Predicted effects of single changes in a nanobody against a 2Fe-2S iron-sulfur cluster binding domain

The target is a 2Fe-2S iron-sulfur cluster binding domain-containing protein from Sphingomonadales, and the sequence used here may be one domain of a longer protein. Domains of this family typically hold an iron-sulfur cluster through cysteine side chains and take part in electron transfer. The binder is a nanobody, a single antibody domain that meets its target mainly through three loops, CDR1, CDR2 and CDR3. No experiment stands behind what follows: the structures are modelled, and every stated effect on binding rests on a computational interface score. Residues are numbered sequentially along each chain as shown, not by an antibody numbering scheme.

Target sequence: MTLVTVRRRDGTTQSLDWTGAGSLMEALRDAGHDVAGTCGGSCSCGTCHVYVDADAVAGLVAASEDERDMLDALADVVAVTPCSRLACQLRCDGRAALAIEIAPQP
Starting nanobody sequence: QVQLVESGGGSAQPGGSLRLSCAVSGSSGTIQNMGWFRQAPGKQRELVARIAVIGDPTNYADSVKGRFTISRDNGWNTVYLQSNSLKPEDSAVYYCNVLLWDYDGGAFMLYWGQGTQVTVSS

The two are predicted to dock like this:
Amino acid sequence: MTLVTVRRRDGTTQSLDWTGAGSLMEALRDAGHDVAGTCGGSCSCGTCHVYVDADAVAGLVAASEDERDMLDALADVVAVTPCSRLACQLRCDGRAALAIEIAPQP
Amino acid sequence: QVQLVESGGGSAQPGGSLRLSCAVSGSSGTIQNMGWFRQAPGKQRELVARIAVIGDPTNYADSVKGRFTISRDNGWNTVYLQSNSLKPEDSAVYYCNVLLWDYDGGAFMLYWGQGTQVTVSS
């Protein structure tokens, strides 16, 4: 189980317990955060873009080729940093805590 | 439905040129950028060039800078890759992609073409 601290687009912060078999995208959506998941987690849409805390990002599973391609394309329209991930590509890995920020949408 | 069709691939001699085209059809959204990628056998897919709609900024892989030029038509129906001074290491399947803002889904969507082969021989 991982305690996820979520900074929302409106600047507020909420916590959730991440224990499910699904991705971080599903956990965020199930907790009522504005993460639509339009493409069902296939990396073909940018609706689940988050920024992961810089201290945690290196320890996450490496982004796939498809995730990197999507993030690279998004860089023209939203800020993409080395901390950018698609939440649909992240699984609970047993860490105690994770801090994230939901990326802007137009 | 969105479709991308690449053309202009084929064989070239070292030092030669090819002009690749990627035609976009069926879009119901607003194009944000278009790009060219390539993948040689046994290698990871790599960015070759990308062009964005706002201001026409371009981005090139270091391996093609000065040799390849990305461009588009006025309507963003077609993106081109002018590939000059070709080398054997440029041999790959070249793919185009497009990032759209999809009005129906309220999301950015990334679509890929099926690819066109470029072969540079000695």

The site on the target combines a helical surface with nearby loops. The helical part supplies acidic residues, Glu65, Asp66, Asp69, Asp72 and Asp76, alongside Arg68 and the hydrophobic residues Met70, Ala73, Leu74 and Val77. The loops add Thr38, Cys39, Ser44, Cys45, Gly46, Thr47, Val78 and Pro106. A binder therefore faces both negative charge and greasy patches.

In the starting model, CDR3 of the nanobody covers much of the hydrophobic surface. Its Leu99 lies against target Ala73 and Leu74, Trp101 against Pro106, Phe108 against Leu74, Val77 and Pro106, Met109 against Cys45, and Leu110 against Asp69 and Met70. The backbones of Phe108 and Leu110 also hydrogen-bond to the backbones of target Gly46 and Ser44. From CDR1, Gln32 packs against Val77, while the Asn33 side chain hydrogen-bonds to Asp76 and to the backbone of Ala73. In CDR2, Arg50 rests on Ala73 and Ala52 on Asp76. Two framework residues contribute as well: Arg45 forms salt bridges with Asp66 and Asp69, hydrogen-bonds to Glu65 through its backbone and packs against Glu65, and Trp112 packs against Asp69.

The first mutant changes tryptophan 101 to leucine in CDR3 of the nanobody. It comes out ahead of the starting design in the prediction, and the change is kept. Both side chains pack against target Pro106, so the main contact survives the loss of the large aromatic ring. Elsewhere, Arg45 no longer packs against Glu65, nor Leu99 against Leu74. The contact list does not account for the gain; one inference is that a smaller, non-aromatic side chain suits the surface around Pro106 better.

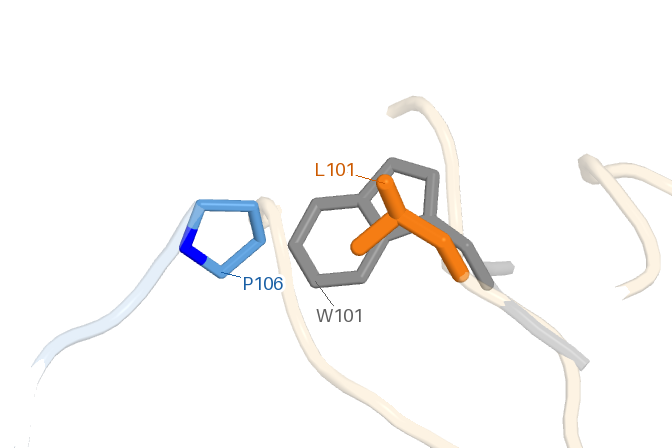
Tryptophan 101 to leucine, with the old side chain in gray, the new one in orange and target residue Pro106 in blue. In every panel, a dashed line is a polar contact in that particular model; only those that persist from model to model count as bonds in the text.

Leucine 110 to aspartate, also in CDR3, is tested next on the best design so far. The mutant is expected to be a far weaker binder, and the change is dropped. Leu110 packs against target Met70, and its backbone hydrogen-bonds to the backbone of Ser44. With aspartate, the model finds no dependable placement against the target, so new contacts cannot be described. A likely reason is that a negatively charged side chain is poorly matched to hydrophobic Met70 and to the nearby acidic Asp69.

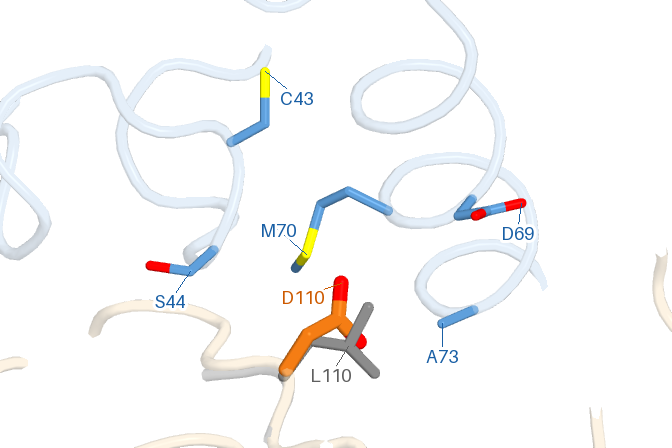
Leucine 110 to aspartate, with the variant laid onto the earlier design's pose and target residues Cys43, Ser44, Asp69, Met70 and Ala73 drawn.

In CDR2, the next mutant changes alanine 52 to glycine. It is a poorer predicted binder than the best design so far, which stays as it is. Ala52 packs its small side chain against target Asp76, whereas Gly52 makes no lasting contact with the target. Glycine has no side chain beyond hydrogen, so the loss of this modest packing plausibly contributes to the decline.

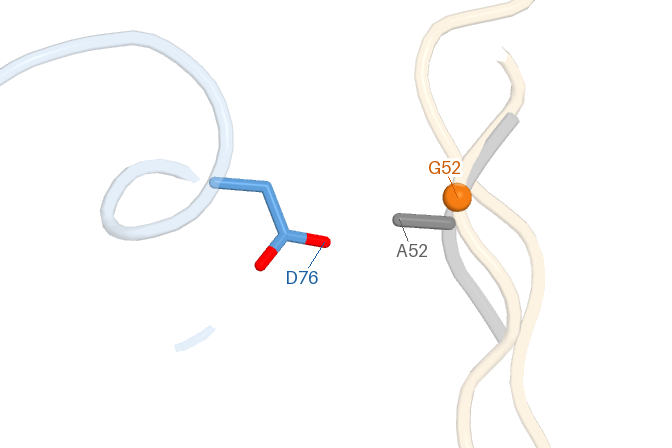
Alanine 52 to glycine, with target residue Asp76 drawn.

Leucine 99 to tyrosine returns to CDR3. The modelled interaction gets much weaker, and leucine is retained. In the best design so far, Leu99 packs against target Ala73, within the hydrophobic part of the helical surface. The tyrosine mutant has no pose that can be trusted, which leaves its contacts unknown. The inference is that a larger side chain carrying a polar hydroxyl is less suited to this spot than compact, fully hydrophobic leucine.

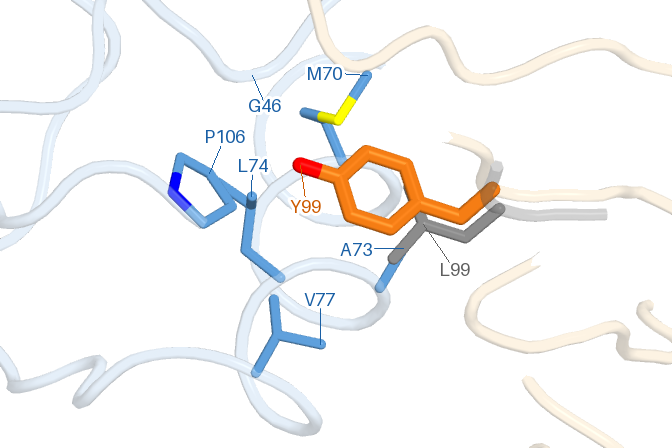
Leucine 99 to tyrosine, with target residues Gly46, Met70, Ala73, Leu74, Val77 and Pro106 drawn.

The next mutant changes arginine 50 to serine in CDR2. It falls behind the best design so far in the prediction, and the change is not carried forward. Arg50 makes only marginal contact with target Asp72, Ala73 and Asp76, while Ser50 gains a hydrogen bond to Asp76. Other contacts shift too: Asn33 now packs against Asp76, Phe37 against Asp72 and Leu99 against Leu74, but Gln32 loses Val77 and Leu101 loses Pro106. Removing a positive charge that faces acidic residues may cost more than the new hydrogen bond returns, although the other shifts could matter as well.

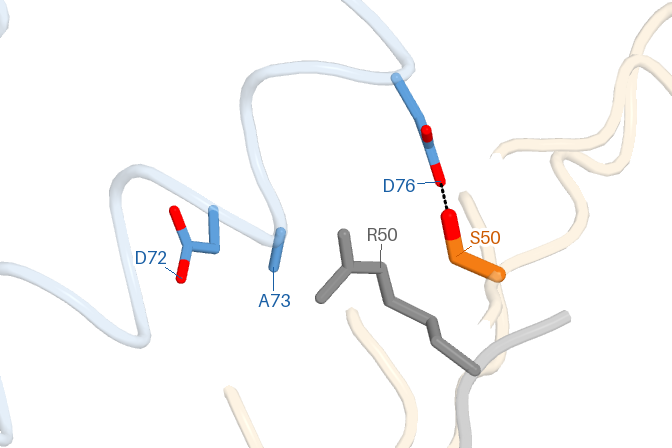
Arginine 50 to serine, with target residues Asp72, Ala73 and Asp76 drawn.

Alanine 52 is changed again, this time to leucine. The change is predicted to be severely damaging, and alanine stays. The original side chain packs against target Asp76; the leucine mutant yields no reliable placement from which to read a replacement contact. A larger hydrophobic side chain beside an acidic residue is plausibly a poor match in both size and polarity.

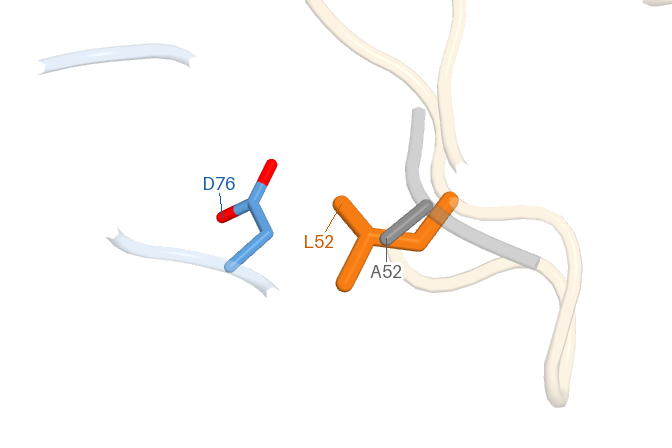
Alanine 52 to leucine, with target residue Asp76 drawn.

At position 101 in CDR3, the leucine introduced earlier is changed to tyrosine. This mutant is expected to be a weaker binder than the best design so far, so Leu101 remains. Both residues pack against target Pro106, and the contacts alone do not explain the difference. Together with the earlier replacement of tryptophan, however, the result is consistent with a preference for a smaller, non-aromatic side chain here.

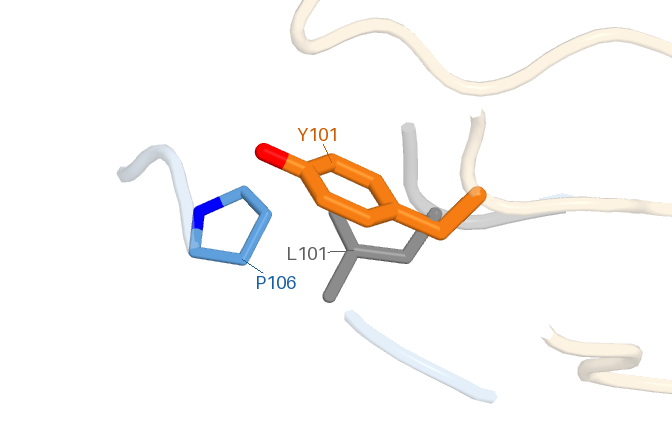
Leucine 101 to tyrosine, with target residue Pro106 drawn.

Threonine 58 to lysine lies in CDR2. The mutant is a better predicted binder and becomes the best design so far. Neither Thr58 nor Lys58 makes a lasting contact with the target, so no direct interaction explains the improvement. Lysine does add positive charge to a nanobody that faces a largely acidic surface, and a general electrostatic attraction is a possible but unproven reason.

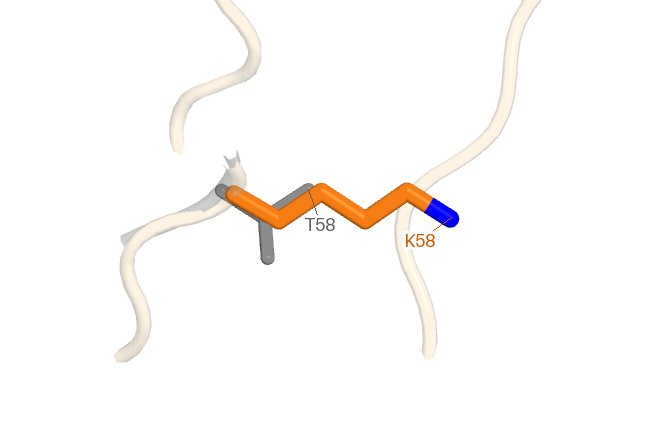
Threonine 58 to lysine, with no target residue close enough to be drawn.

Alanine 107 to glycine is a small change in CDR3. Even so, the modelled interaction becomes much weaker, and alanine is kept. Ala107 lies at the margin of target Thr38, Thr47 and Pro106, while Gly107 only grazes Thr47. Nearby, Met109 gains packing against Ser44 but gives up packing against Thr38. The missing methyl group may leave this part of the interface less well filled, though such slight contacts do not fully explain so large a drop.

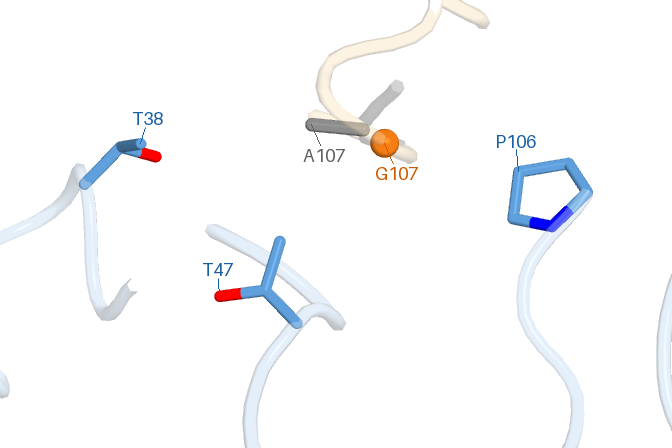
Alanine 107 to glycine, with target residues Thr38, Thr47 and Pro106 drawn.

In CDR1, the next mutant changes isoleucine 31 to valine. The change is predicted to be advantageous and is carried forward. Neither side chain makes a steady contact with the target, and no other contact is seen to change. Valine is slightly smaller but equally hydrophobic, and nothing in the modelled interface shows why it should be preferred.

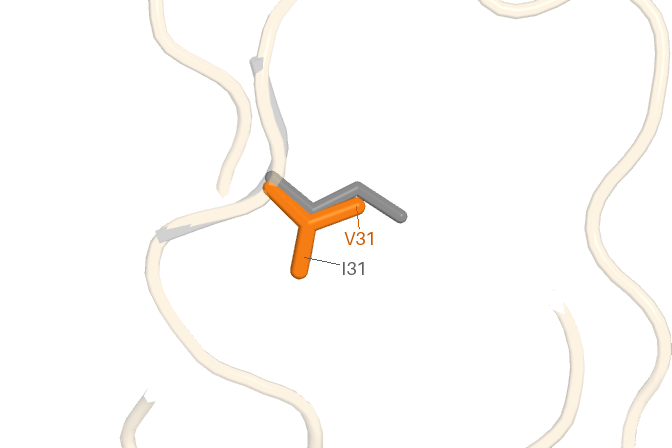
Isoleucine 31 to valine, with no target residue close enough to be drawn.

Alanine 52 to histidine brings a polar aromatic ring to CDR2. The mutant comes out far behind the best design so far, and alanine is again retained. Here the contacts look richer after the change: Ala52 only packs against target Asp76, whereas His52 packs against it and also hydrogen-bonds to it. The added hydrogen bond evidently does not rescue the prediction. The larger side chain may be the problem, an inference that also fits the leucine mutant at this position.

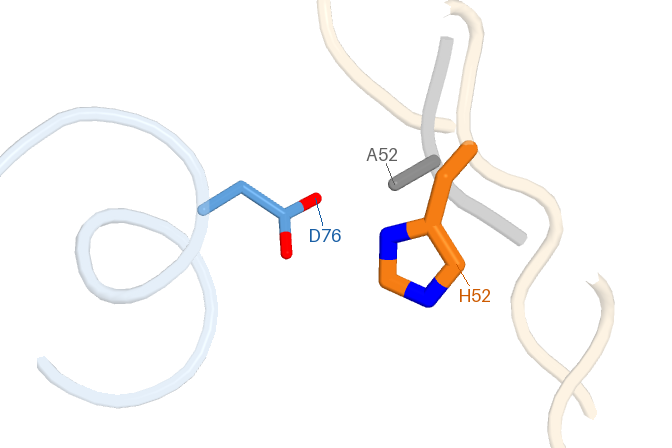
Alanine 52 to histidine, with target residue Asp76 drawn.

Glycine 105 to leucine adds a hydrophobic side chain in CDR3. It is expected to be a stronger binder, and this mutant becomes the best design so far. Gly105 barely reaches target Pro106, while Leu105 packs against Thr38. Leu99 also gains packing against Val77 and Leu110 against Ser44, though Ala52 loses its packing against Asp76. The larger side chain probably helps by covering target surface that glycine leaves open.

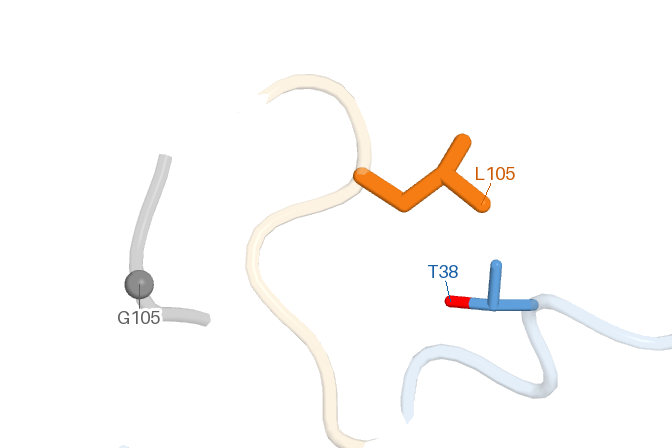
Glycine 105 to leucine, with the old binder laid onto the new pose and target residue Thr38 drawn.

Proline 57 to arginine places a positive charge in CDR2. The change is predicted to be tolerated, with essentially no effect, and is not adopted. Pro57 has no steady contact with the target, whereas Arg57 forms a salt bridge with Asp76. Opposite charges make that contact reasonable, yet it brings no predicted net benefit; the contacts do not show what offsets it.

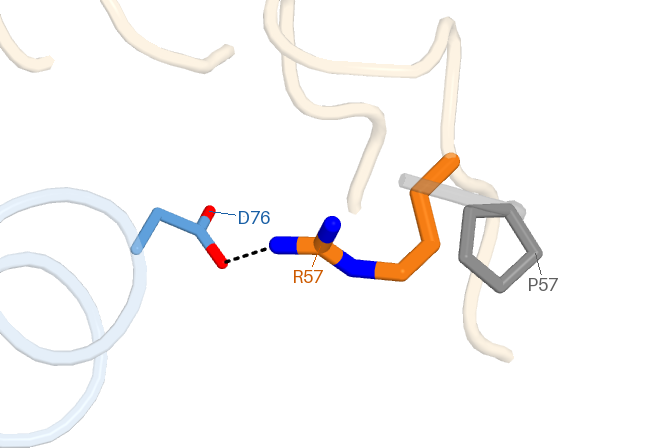
Proline 57 to arginine, with target residue Asp76 drawn.

Glycine 106 to leucine tests another larger side chain in CDR3, next to Leu105. The mutant is level with the best design so far in the prediction, which is left unchanged. Both Gly106 and Leu106 make only slight contact with target Pro106. The added hydrophobic bulk seems to find little new surface to cover, which fits the neutral result.

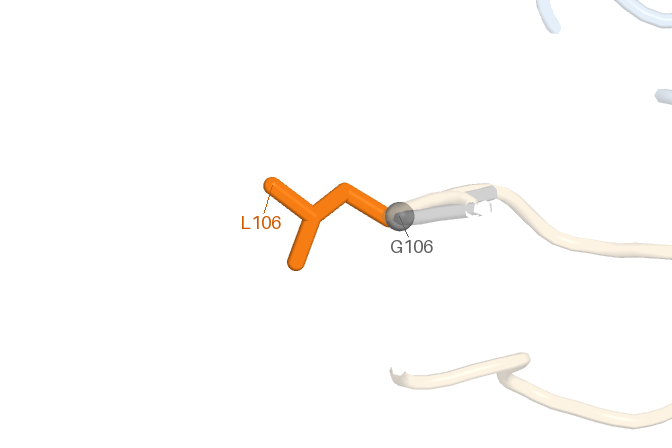
Glycine 106 to leucine, with no target residue close enough to be drawn.

Glycine 55 to aspartate introduces a negative charge in CDR2. The modelled interaction is about as strong as before, and the change is not carried forward. Neither residue makes a steady contact with the target. That absence is consistent with the small effect, even though the target surface is rich in acids.

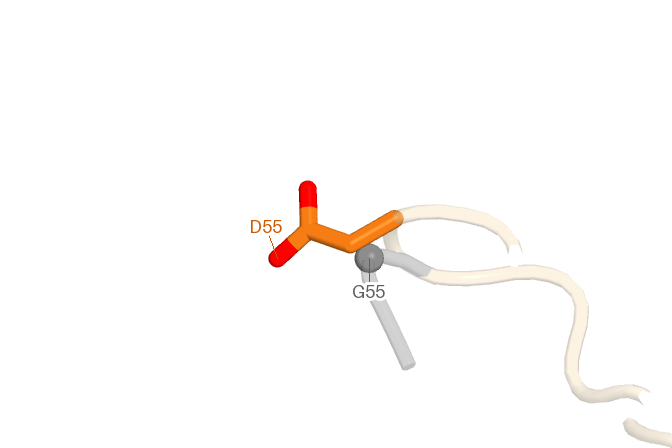
Glycine 55 to aspartate, with no target residue close enough to be drawn.

Leucine 99 to serine replaces a hydrophobic CDR3 side chain with a small polar one. The mutant is a much poorer predicted binder, and Leu99 stays. In the best design so far, this leucine packs against target Ala73 and Val77. With serine, the model gives no trustworthy pose. Serine is too short and polar to replace leucine's hydrophobic packing, which is a likely reason for the decline.

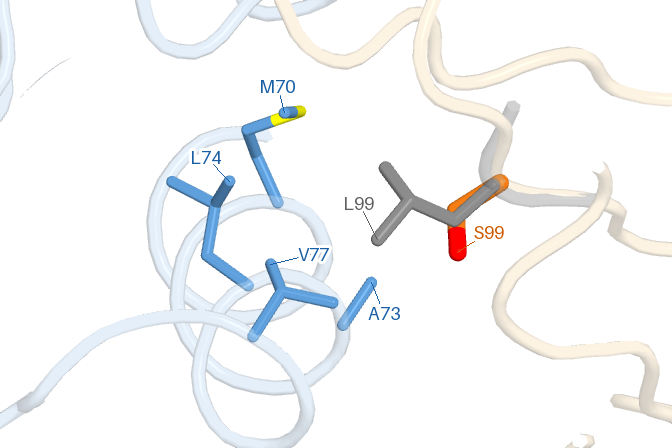
Leucine 99 to serine, with the variant laid onto the earlier design's pose and target residues Met70, Ala73, Leu74 and Val77 drawn.

The best design overall is the mutant that gains leucine 105, and it also carries leucine 101, lysine 58 and valine 31. Taken together, these changes make it a far better predicted binder than the starting nanobody.

Final nanobody sequence: QVQLVESGGGSAQPGGSLRLSCAVSGSSGTVQNMGWFRQAPGKQRELVARIAVIGDPKNYADSVKGRFTISRDNGWNTVYLQSNSLKPEDSAVYYCNVLLLDYDLGAFMLYWGQGTQVTVSS

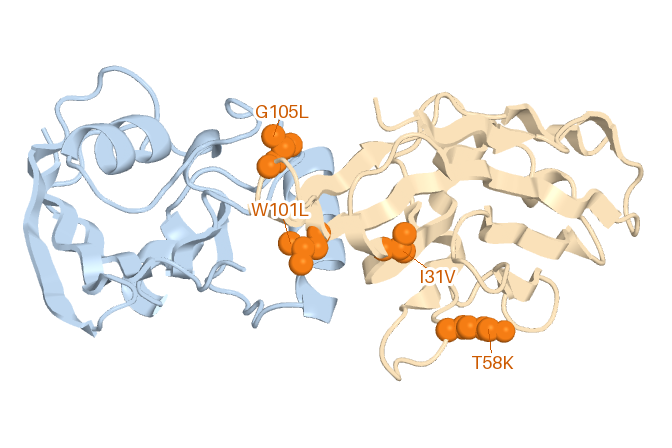
The whole final complex, with the target in pale blue, the binder in pale orange and the side chains that differ from the start shown as orange spheres.

For this target, the predictions favor a nanobody whose CDR3 presents hydrophobic side chains to the helical surface and the neighbouring loops. Position 99 favors leucine, which packs against target Ala73 and Val77; both tyrosine and serine are strongly disfavored. Position 110 favors leucine near Met70 and Ser44, and a negative charge there is best avoided. Position 101 favors leucine against Pro106 over either aromatic residue tried. Leucine at position 105 is favored for its packing on Thr38, whereas leucine at neighbouring position 106 brings no predicted benefit. At position 107, alanine is strongly preferred to glycine.

In CDR2, position 52 favors alanine: glycine is worse, and leucine and histidine are much worse, even though histidine gains a hydrogen bond to Asp76. Arginine is favored over serine at position 50, plausibly because of the acids opposite. Lysine at position 58 and valine at position 31 are also favored, but without direct contacts to explain them. Positive charge is thus a reasonable match for this surface, not a guaranteed gain, as the neutral arginine at position 57 shows.

Other modelled contacts remain untested by substitution. Arg45 pairs with Asp66 and Asp69, Asn33 hydrogen-bonds to Asp76 and the Ala73 backbone, and Phe108 packs against Leu74, Val77 and Pro106 while its backbone bonds to Gly46. Keeping them is a cautious choice, but their individual importance is not established here. The broader lesson is that a new contact does not by itself mean a better predicted binder: the side chain must also suit its surroundings in size, charge and polarity.